The target was an alphaproteobacterial protein annotated as containing a predicted pPIWI-associating nuclease group 2 domain. Its sequence, possibly one domain of the whole, was: MATENQSRQRQIAEAVQAQEVTDTEAWSALDALSGNTVVDTVETFLEEIRIDGDAFSGPLTWYVLLRYGQGNVDQLNTSESFPGGFEGHFEDGRPVIDRMSVDVSSFYE

The site combined helices, strands and loops, with aromatic side chains among several acidic ones. The binder was an antibody Fv, starting from: VH: QVQLQQSDAELVKPGASVKISCKASGYNFTSYFMHWAKQKPEQGLEWIGYILTHNGVAKYNEKFKGKATLTADKSSSTAYMQLNSLTSEDSAVYFCKRIRFSHWGQGTTLTVSS VL: DIQMTQSPASLSVSVGETVTITCRASENVKSQFAWYQQKQGKSPQLLVYATHHLKDGVPSRFSGSGSGTQYSLKINSLQSEDFGSYYCQHHKNDITTFGGGTRLEIK

Predicted complex (target, then binder):
């Protein structure tokens, strides 16, 4: 029996994927890593999404392209990934993402 | 994990040249720029330039063009800075660093004395 | 070249006081901004990156703020280990400029 929980987890993952990256808490940290950071994708982990009443949270992995020397033929591009998370709530049965975070500490180790 | 190990302090005469090394470990050397900075006693930090470690192309602060030459050796994961026509004004501590200033070498003290 | 004006050049303060160090950039640096602490004879250590993010292990009494051309580092309830030199720095367009520094001394 597919559970309502599994269906809501998929809804949440879709809402996460639909977020505008530049509107997220994570963006200021990612933007600082290069002259023109591009988020390639964000990976969610369906079975790790926690739902408690109307509240939910889960882990993320951010996959980014760090771009250096923008506007120069000698541009350097470097792929990186960073862990993160999201939090949100259901409003009238729809998932609403409240925040998305990233941990870039490995870049500065 | 990331480490930048610089060469030992140098004592040199005016007019000479010196080559300071910066050996990188703990990351992919060609994935990031290497920057260099100068700090005179009781003075602030000055950016010298960077080198694109994958192809050897360098960009310099205008103030250091002709004074500094940046190179890199991918096979040894080592960046170099050569300083030419040394004067007492070149006496300083010199740092290498990976981009965004999170990882610095320990510094190399250069003393130019007659 | 982007000029960075850091103030004050020095401060003499007591443990427990709150200090604010400011930097002004000659043009908008789009929050590509960092703060460093440097102890005598050591390499600079990152305190704040991306304007307001504390590096791991930096005490919460430190905070960074600003946007555009105006940036600040605030130290609440100064501790004896906070004395030393402080530098602002931008890295817009992969070009780097440091502020002139602030020497923080015990009164």
């Amino acid at each position: 029996m597919a559970t309502e929980n599994q269906s809501r987890q998929r809804q949440i993952a879709e809402a996460v994927q639909a977020q505008e990256v530049t509107d997220t808490e994570a963006w200021s940290a990612l933007d600082a890593l290069s002259g023109n950071t591009v988020v390639d994708t964000v990976e969610t982990f369906l079975e790790e999404i926690r739902i408690d009443g109307d509240a939910f949270s889960g882990p993320l992995t951010w996959y980014v392209l760090l771009r250096y020397g923008q506007g120069n033929v000698d541009q350097l591009n470097t792929s990186e990934s960073f862990p993160g998370g999201f939090e949100g709530h259901f409003e009238d049965g729809r998932p609403v993402i409240d925040r998305m975070s990233v941990d870039v500490s490995s870049f500065y180790e | 994990q990331v480490q930048l190990q610089q060469s030992d302090a140098e004592l040199v005469k005016p007019g000479a040249s010196v080559k300071i090394s910066c050996k990188a470990s703990g990351y992919n050397f060609t994935s990031y720029f290497m920057h260099w900075a100068k700090q005179k006693p009781e003075q602030g930090l000055e950016w010298i330039g960077y080198i694109l470690t994958h192809n050897g192309v360098a960009k310099y602060n205008e103030k250091f063009k002709g004074k500094a030459t940046l190179t890199a050796d991918k096979s040894s994961s080592t960046a170099y800075m050569q300083l030419n026509s040394l004067t007492s004004e070149d006496s300083a501590v010199y740092f290498c660093k990976r981009i965004r200033f999170s990882h610095w070498g320990q510094g190399t003290t250069l003393t130019v004395s007659s | 070249d982007i000029q960075m004006t850091q103030s004050p050049a020095s401060l003499s303060v007591s443990v427990g006081e709150t200090v604010t160090i400011t930097c002004r950039a000659s043009e908008n640096v789009k929050s590509q901004f960092a703060w460093y602490q440097q102890k005598q004879g050591k390499s600079p250590q990152l305190l704040v990156y991306a304007t307001h993010h504390l590096k791991d292990g930096v005490p919460s009494r430190f905070s960074g703020s600003g946007s555009g051309t105006q940036y600040s580092l605030k130290i609440n309830s100064l501790q004896s280990e906070d004395f030393g030199s402080y530098y602002c720095q931008h890295h817009k367009n992969d070009i780097t400029t440091f502020g002139g520094g602030t020497r923080l001394e015990i009164k």

Residues are numbered sequentially along each chain, and those without a heavy-chain or light-chain label belong to the target. Every structure and outcome here was computed, and none was measured.

## Variant 1

Light-chain aspartate 94 to alanine, in CDR-L3, gave a variant predicted to bind less tightly than the starting Fv, which remained the working design. The aspartate had rested against target Tyr68 and hydrogen-bonded to the Gly69 backbone. Alanine's side chain cannot form that bond, perhaps explaining why no reliable complex emerged.

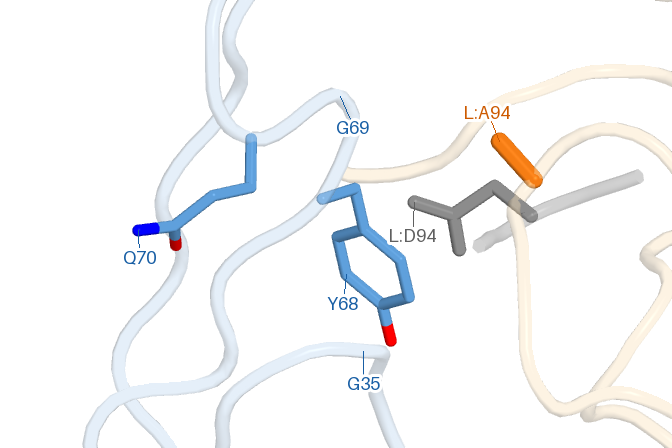
Light-chain aspartate 94 (gray) to alanine (orange), with target Tyr68, Gly69 and Gln70 in blue. Only one of the repeated predictions is pictured each time, with dashes for its possible hydrogen bonds; only those that persist from model to model count as bonds in the text.

## Variant 2

Under heavy-chain threonine 30 to glutamine and light-chain tyrosine 49 to arginine, predicted affinity held about steady. The CDR-H1 position only grazed target Leu76 with either residue. In the light-chain framework, arginine kept the tyrosine's contact with Tyr108 but lost Val104. New packing elsewhere, on Thr78 and Tyr108, may have compensated. Neither swap was kept.

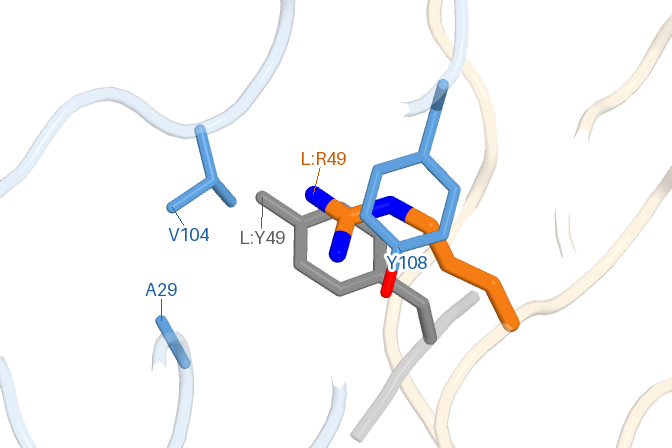
Light-chain tyrosine 49 to arginine, with target Ala29, Val104 and Tyr108.

## Variant 3

The binder bearing heavy-chain serine 31 to lysine and heavy-chain phenylalanine 101 to alanine was predicted to bind better, and became the working design. In CDR-H1, lysine retained the backbone hydrogen bond to target Thr78, packed against that residue, bonded to the Ser79 backbone and formed a salt bridge with Glu80. In CDR-H3, alanine brushed Tyr108, whereas phenylalanine had lacked a steady contact.

Elsewhere, heavy-chain Tyr50 gained a hydrogen bond to Asp74 and light-chain Asn93 one to Gln70, while light-chain Gln32 lost its bond to Asp31. A long, positive side chain plausibly suited the acidic strand, but neither swap was tested alone.

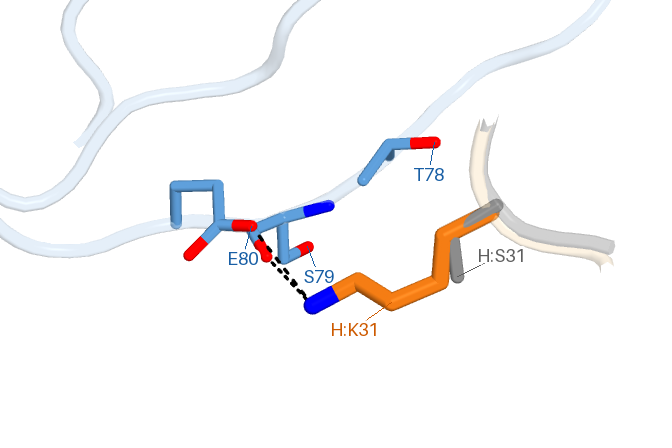
Heavy-chain serine 31 to lysine, with target Thr78, Ser79 and Glu80.

## Variant 4

Light-chain glutamine 32 to lysine appeared to impair modelled binding severely. This CDR-L1 glutamine had lightly touched target Asp31 and Ser34, and the variant could not be placed with confidence. Such faint contacts did not explain the loss, though a nearby aspartate was evidently not enough to favor lysine.

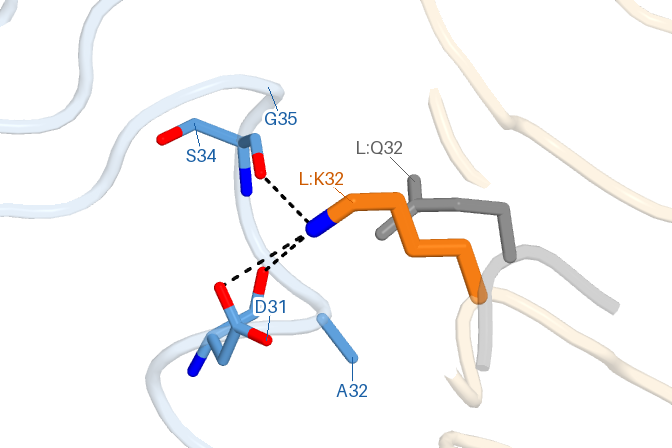
Light-chain glutamine 32 to lysine, with target Asp31 and Ser34.

## Variant 5

Heavy-chain asparagine 55 to phenylalanine was predicted to reduce affinity compared with the working design. The CDR-H2 position traded a glancing contact with target Val73 for one with Gln75. Heavy-chain Tyr50 lost its bond to Asp74 and heavy-chain His54 left Leu76, suggesting that the ring disturbed its loop.

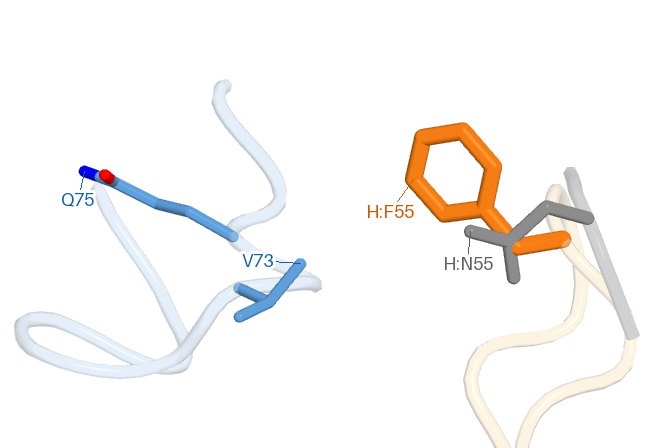
Heavy-chain asparagine 55 to phenylalanine, with target Val73 and Gln75.

## Variant 6

Against the working design, heavy-chain tyrosine 32 to leucine with heavy-chain leucine 52 to isoleucine lost on predicted affinity. The CDR-H1 tyrosine had contacted target Tyr68, Thr78 and Phe107 and hydrogen-bonded to Glu80. Leucine, lacking both ring and hydroxyl, kept only Phe107. In CDR-H2, packing against Asp74 faded to light contact with Asp74 and Leu76. Either swap could have been responsible.

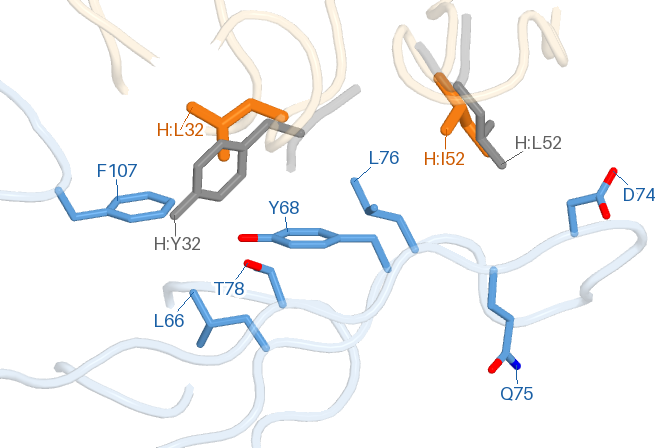
Heavy-chain tyrosine 32 to leucine and leucine 52 to isoleucine, with target Tyr68, Asp74 and Phe107.

## Variant 7

The variant combining heavy-chain leucine 52 to phenylalanine and light-chain tyrosine 49 to glycine was expected to bind far less tightly. The leucine had lain against target Asp74, and the tyrosine against Val104 and Tyr108. No dependable complex resulted, so crowding by phenylalanine and a gap left by glycine both remained possible causes.

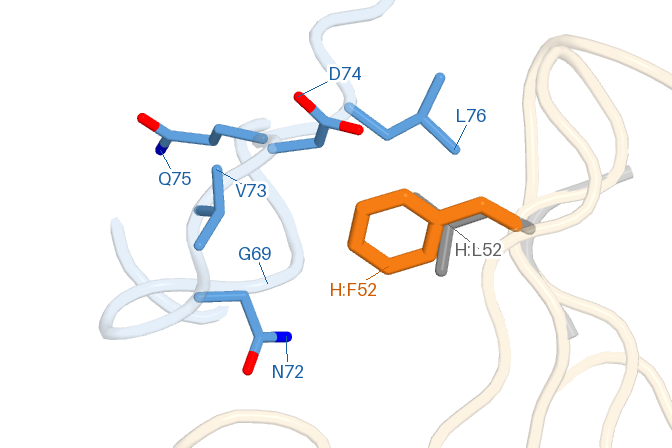
Heavy-chain leucine 52 to phenylalanine, with target Asp74 and Leu76.

## Variant 8

Under heavy-chain tyrosine 32 to lysine, predicted affinity fell sharply, and the binder's placement became uncertain. Although lysine could in principle pair with target Glu80, its flexible chain probably could not replace a ring seated among Tyr68, Thr78 and Phe107.

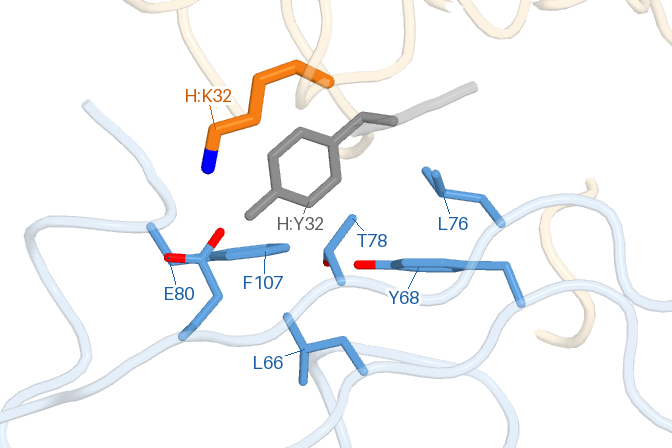
Heavy-chain tyrosine 32 to lysine, with target Tyr68, Glu80 and Phe107.

## Variant 9

The binder bearing heavy-chain phenylalanine 33 to tryptophan was predicted to hold the target less well. The larger CDR-H1 ring kept target Tyr68 and Gly69 but lost Leu76. Hydrogen bonds from heavy-chain Tyr50 to Asp74 and light-chain Asn93 to Gln70 also disappeared, as though the bulk had shifted the fit.

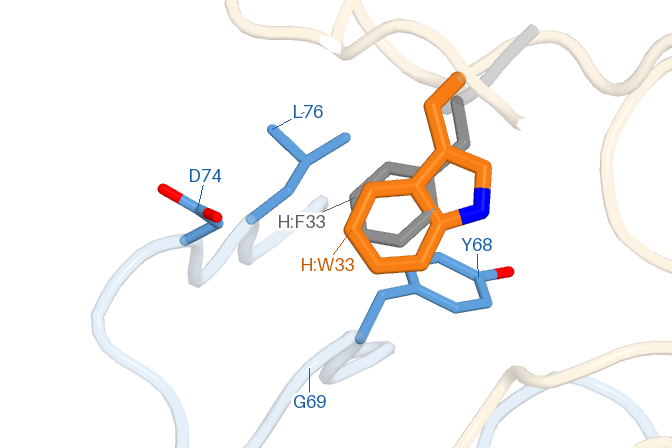
Heavy-chain phenylalanine 33 to tryptophan, with target Tyr68, Gly69 and Leu76.

## Variant 10

Light-chain histidine 91 to threonine appeared to weaken computed binding. Both residues only skimmed target Ala32 from CDR-L3, and light-chain Gln32 regained its bond to the Asp31 backbone. The contacts left this result unexplained.

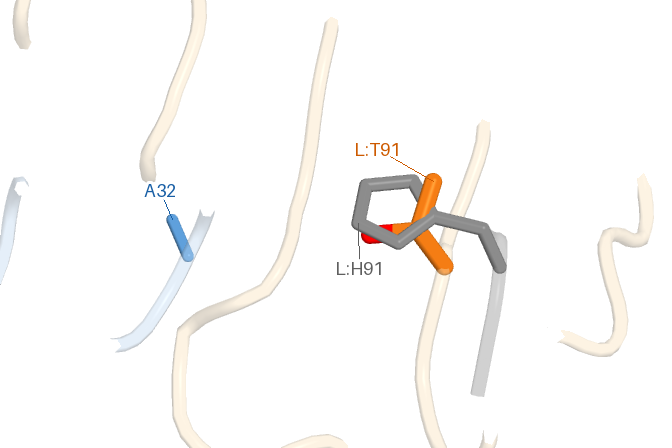
Light-chain histidine 91 to threonine, with target Ala32.

## Variant 11

Heavy-chain tyrosine 50 to asparagine was predicted to lower affinity. The CDR-H2 tyrosine had hydrogen-bonded to target Asp74, whereas asparagine, probably too short, found no steady partner. Heavy-chain Lys31 also lost its bond to Ser79, and heavy-chain Tyr32 its packing against Thr78.

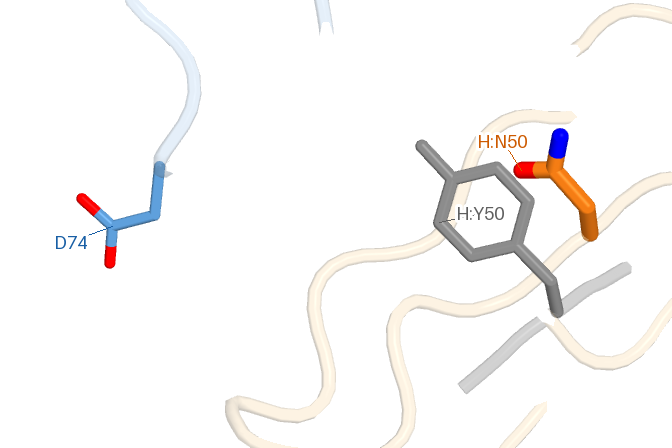
Heavy-chain tyrosine 50 to asparagine, with target Asp74.

## Variant 12

Against the working design, heavy-chain tyrosine 32 to arginine lost heavily on predicted affinity, yielding no trustworthy arrangement. Together with the leucine and lysine variants, this suggested that the position needed tyrosine's fit against target Tyr68 and Phe107 more than a charge complementary to Glu80.

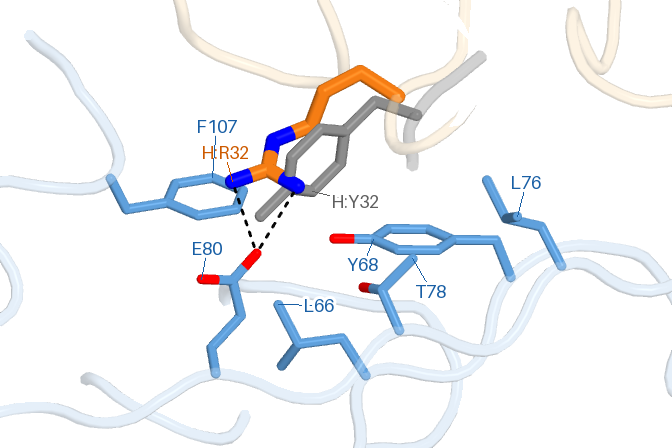
Heavy-chain tyrosine 32 to arginine, with target Tyr68, Glu80 and Phe107.

## Variant 13

The variant with heavy-chain histidine 54 to tyrosine and light-chain aspartate 94 to leucine was expected to bind much less tightly. The histidine had packed against target Leu76, and the aspartate had engaged Tyr68 and the Gly69 backbone. New contacts could not be assigned reliably. The loss echoed the earlier removal of this aspartate, although either swap could have contributed.

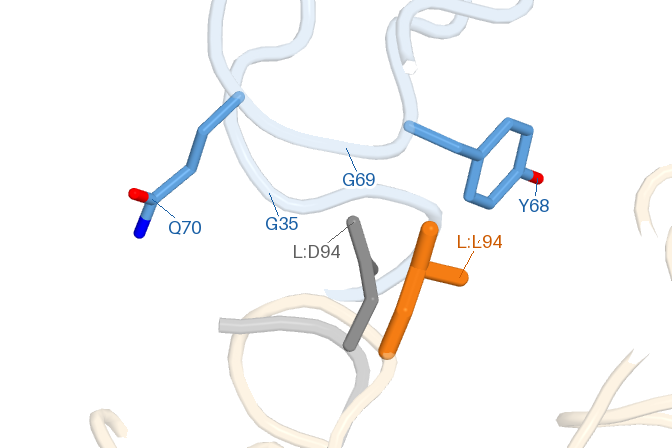
Light-chain aspartate 94 to leucine, with target Tyr68, Gly69 and Gln70.

## Variant 14

With light-chain lysine 55 to phenylalanine, computed affinity went down. Yet the new CDR-L2 ring packed against target Tyr108, which lysine had only brushed. The contacts did not account for the decline, though losing a positive charge near an acidic target may have mattered.

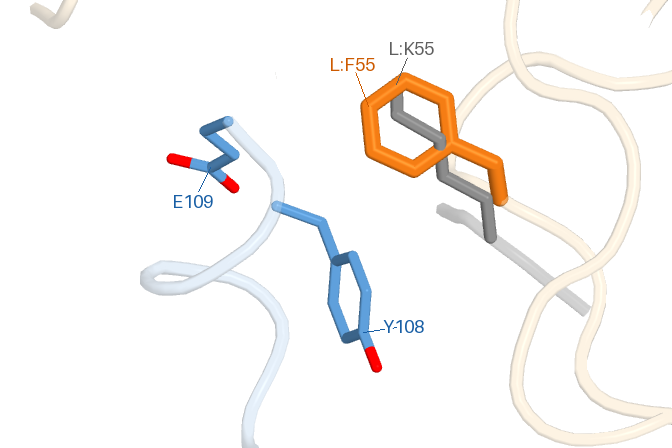
Light-chain lysine 55 to phenylalanine, with target Tyr108 and Glu109.

## Variant 15

The binder bearing heavy-chain tyrosine 50 to histidine and heavy-chain arginine 98 to leucine was predicted to bind worse than the working design. The tyrosine had hydrogen-bonded to target Asp74, and the CDR-H3 arginine to the Phe107 backbone. Neither shorter replacement made a lasting contact, and their effects could not be separated.

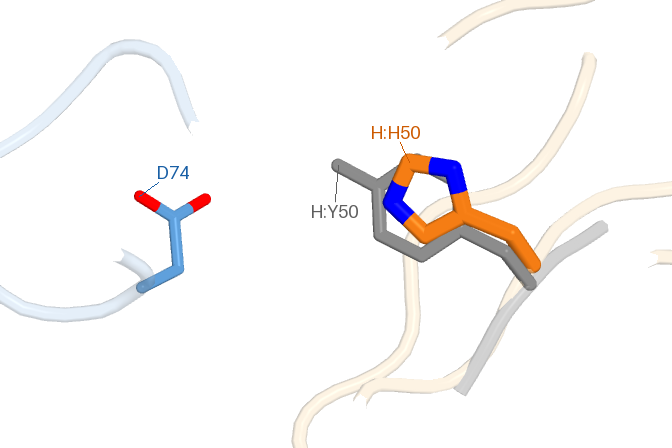
Heavy-chain tyrosine 50 to histidine, with target Asp74.

## Variant 16

Light-chain tyrosine 49 to valine with light-chain histidine 91 to leucine appeared to impair modelled binding greatly. No convincing complex formed. Valine may have been too short to reach target Tyr108 as tyrosine and arginine had, but replacing the histidine beside Ala32 had also been unfavorable before.

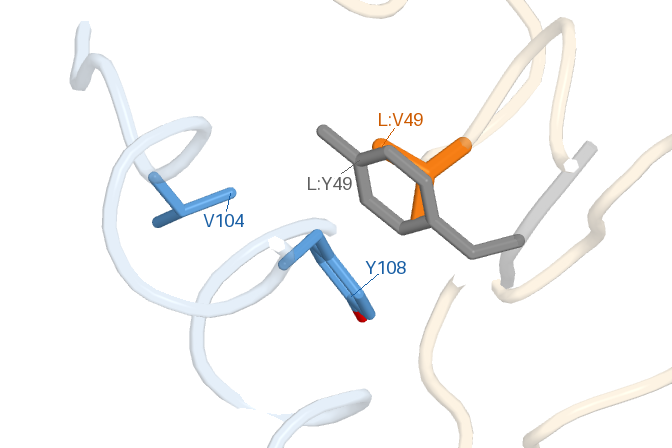
Light-chain tyrosine 49 to valine, with target Val104 and Tyr108.

## Variant 17

Heavy-chain arginine 100 to phenylalanine was predicted to enhance affinity greatly over the working design, and was kept. The CDR-H3 arginine had packed against target Leu33, Ser34, Tyr68 and Phe107 and bonded to the Ser34 backbone. Phenylalanine gave up that bond, retained the packing and added Gly35. These largely nonpolar surroundings probably suited a neutral ring better than a charge.

CDR-H2 also adjusted: heavy-chain His54 and Asn55 bonded to the Asp74 backbone, while heavy-chain Tyr50 exchanged its Asp74 bond for contact with Gly69. In CDR-H1, heavy-chain Phe33 released Gly69 and Leu76.

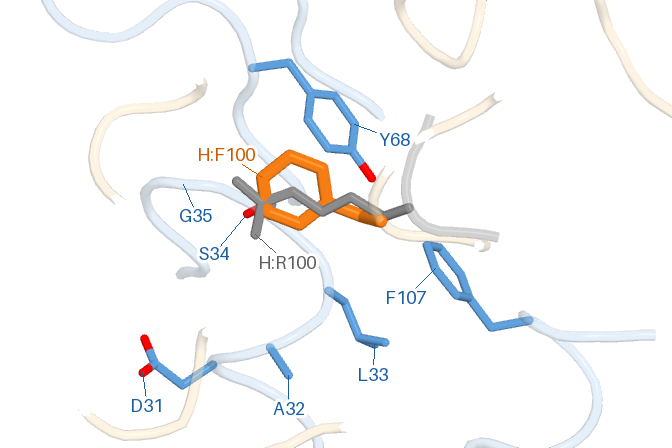
Heavy-chain arginine 100 to phenylalanine, with target Leu33, Ser34, Gly35, Tyr68 and Phe107.

## The resulting design

The best design carried three heavy-chain swaps: serine 31 to lysine, arginine 100 to phenylalanine and phenylalanine 101 to alanine. It was predicted to bind far better than the start, with moderate confidence in the modelled interface.

Its sequence was: VH: QVQLQQSDAELVKPGASVKISCKASGYNFTKYFMHWAKQKPEQGLEWIGYILTHNGVAKYNEKFKGKATLTADKSSSTAYMQLNSLTSEDSAVYFCKRIFASHWGQGTTLTVSS VL: DIQMTQSPASLSVSVGETVTITCRASENVKSQFAWYQQKQGKSPQLLVYATHHLKDGVPSRFSGSGSGTQYSLKINSLQSEDFGSYYCQHHKNDITTFGGGTRLEIK

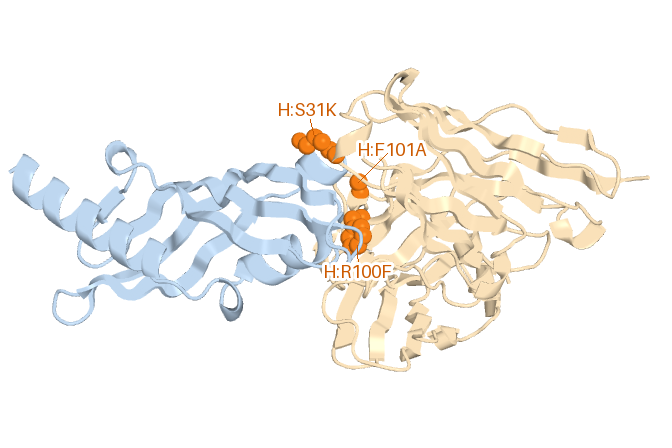
The final complex, with the target pale blue, the binder pale orange and the changed side chains as orange spheres.

The predictions favored an aromatic center around target Tyr68 and Phe107, supplied by heavy-chain Phe100, Tyr32 and Phe33. Beside it they favored heavy-chain Lys31, reaching Glu80, tested only together with heavy-chain Ala101. They also preferred tyrosine at heavy-chain 50, asparagine at heavy-chain 55, and light-chain Gln32, His91 and Asp94, which all ended up hydrogen-bonded to the target backbone. Near Tyr108, light-chain 49 seemed to need a long or aromatic side chain, and light-chain 55 did better with lysine than phenylalanine.

The predictions argued against positive charge at position 32 of either chain, extra bulk at heavy-chain 33 or 55, and nonpolar replacements for light-chain Asp94. The one added ring they rewarded sat where the target already offered nonpolar partners, so they favored a binder with an aromatic center and its surrounding polar side chains preserved.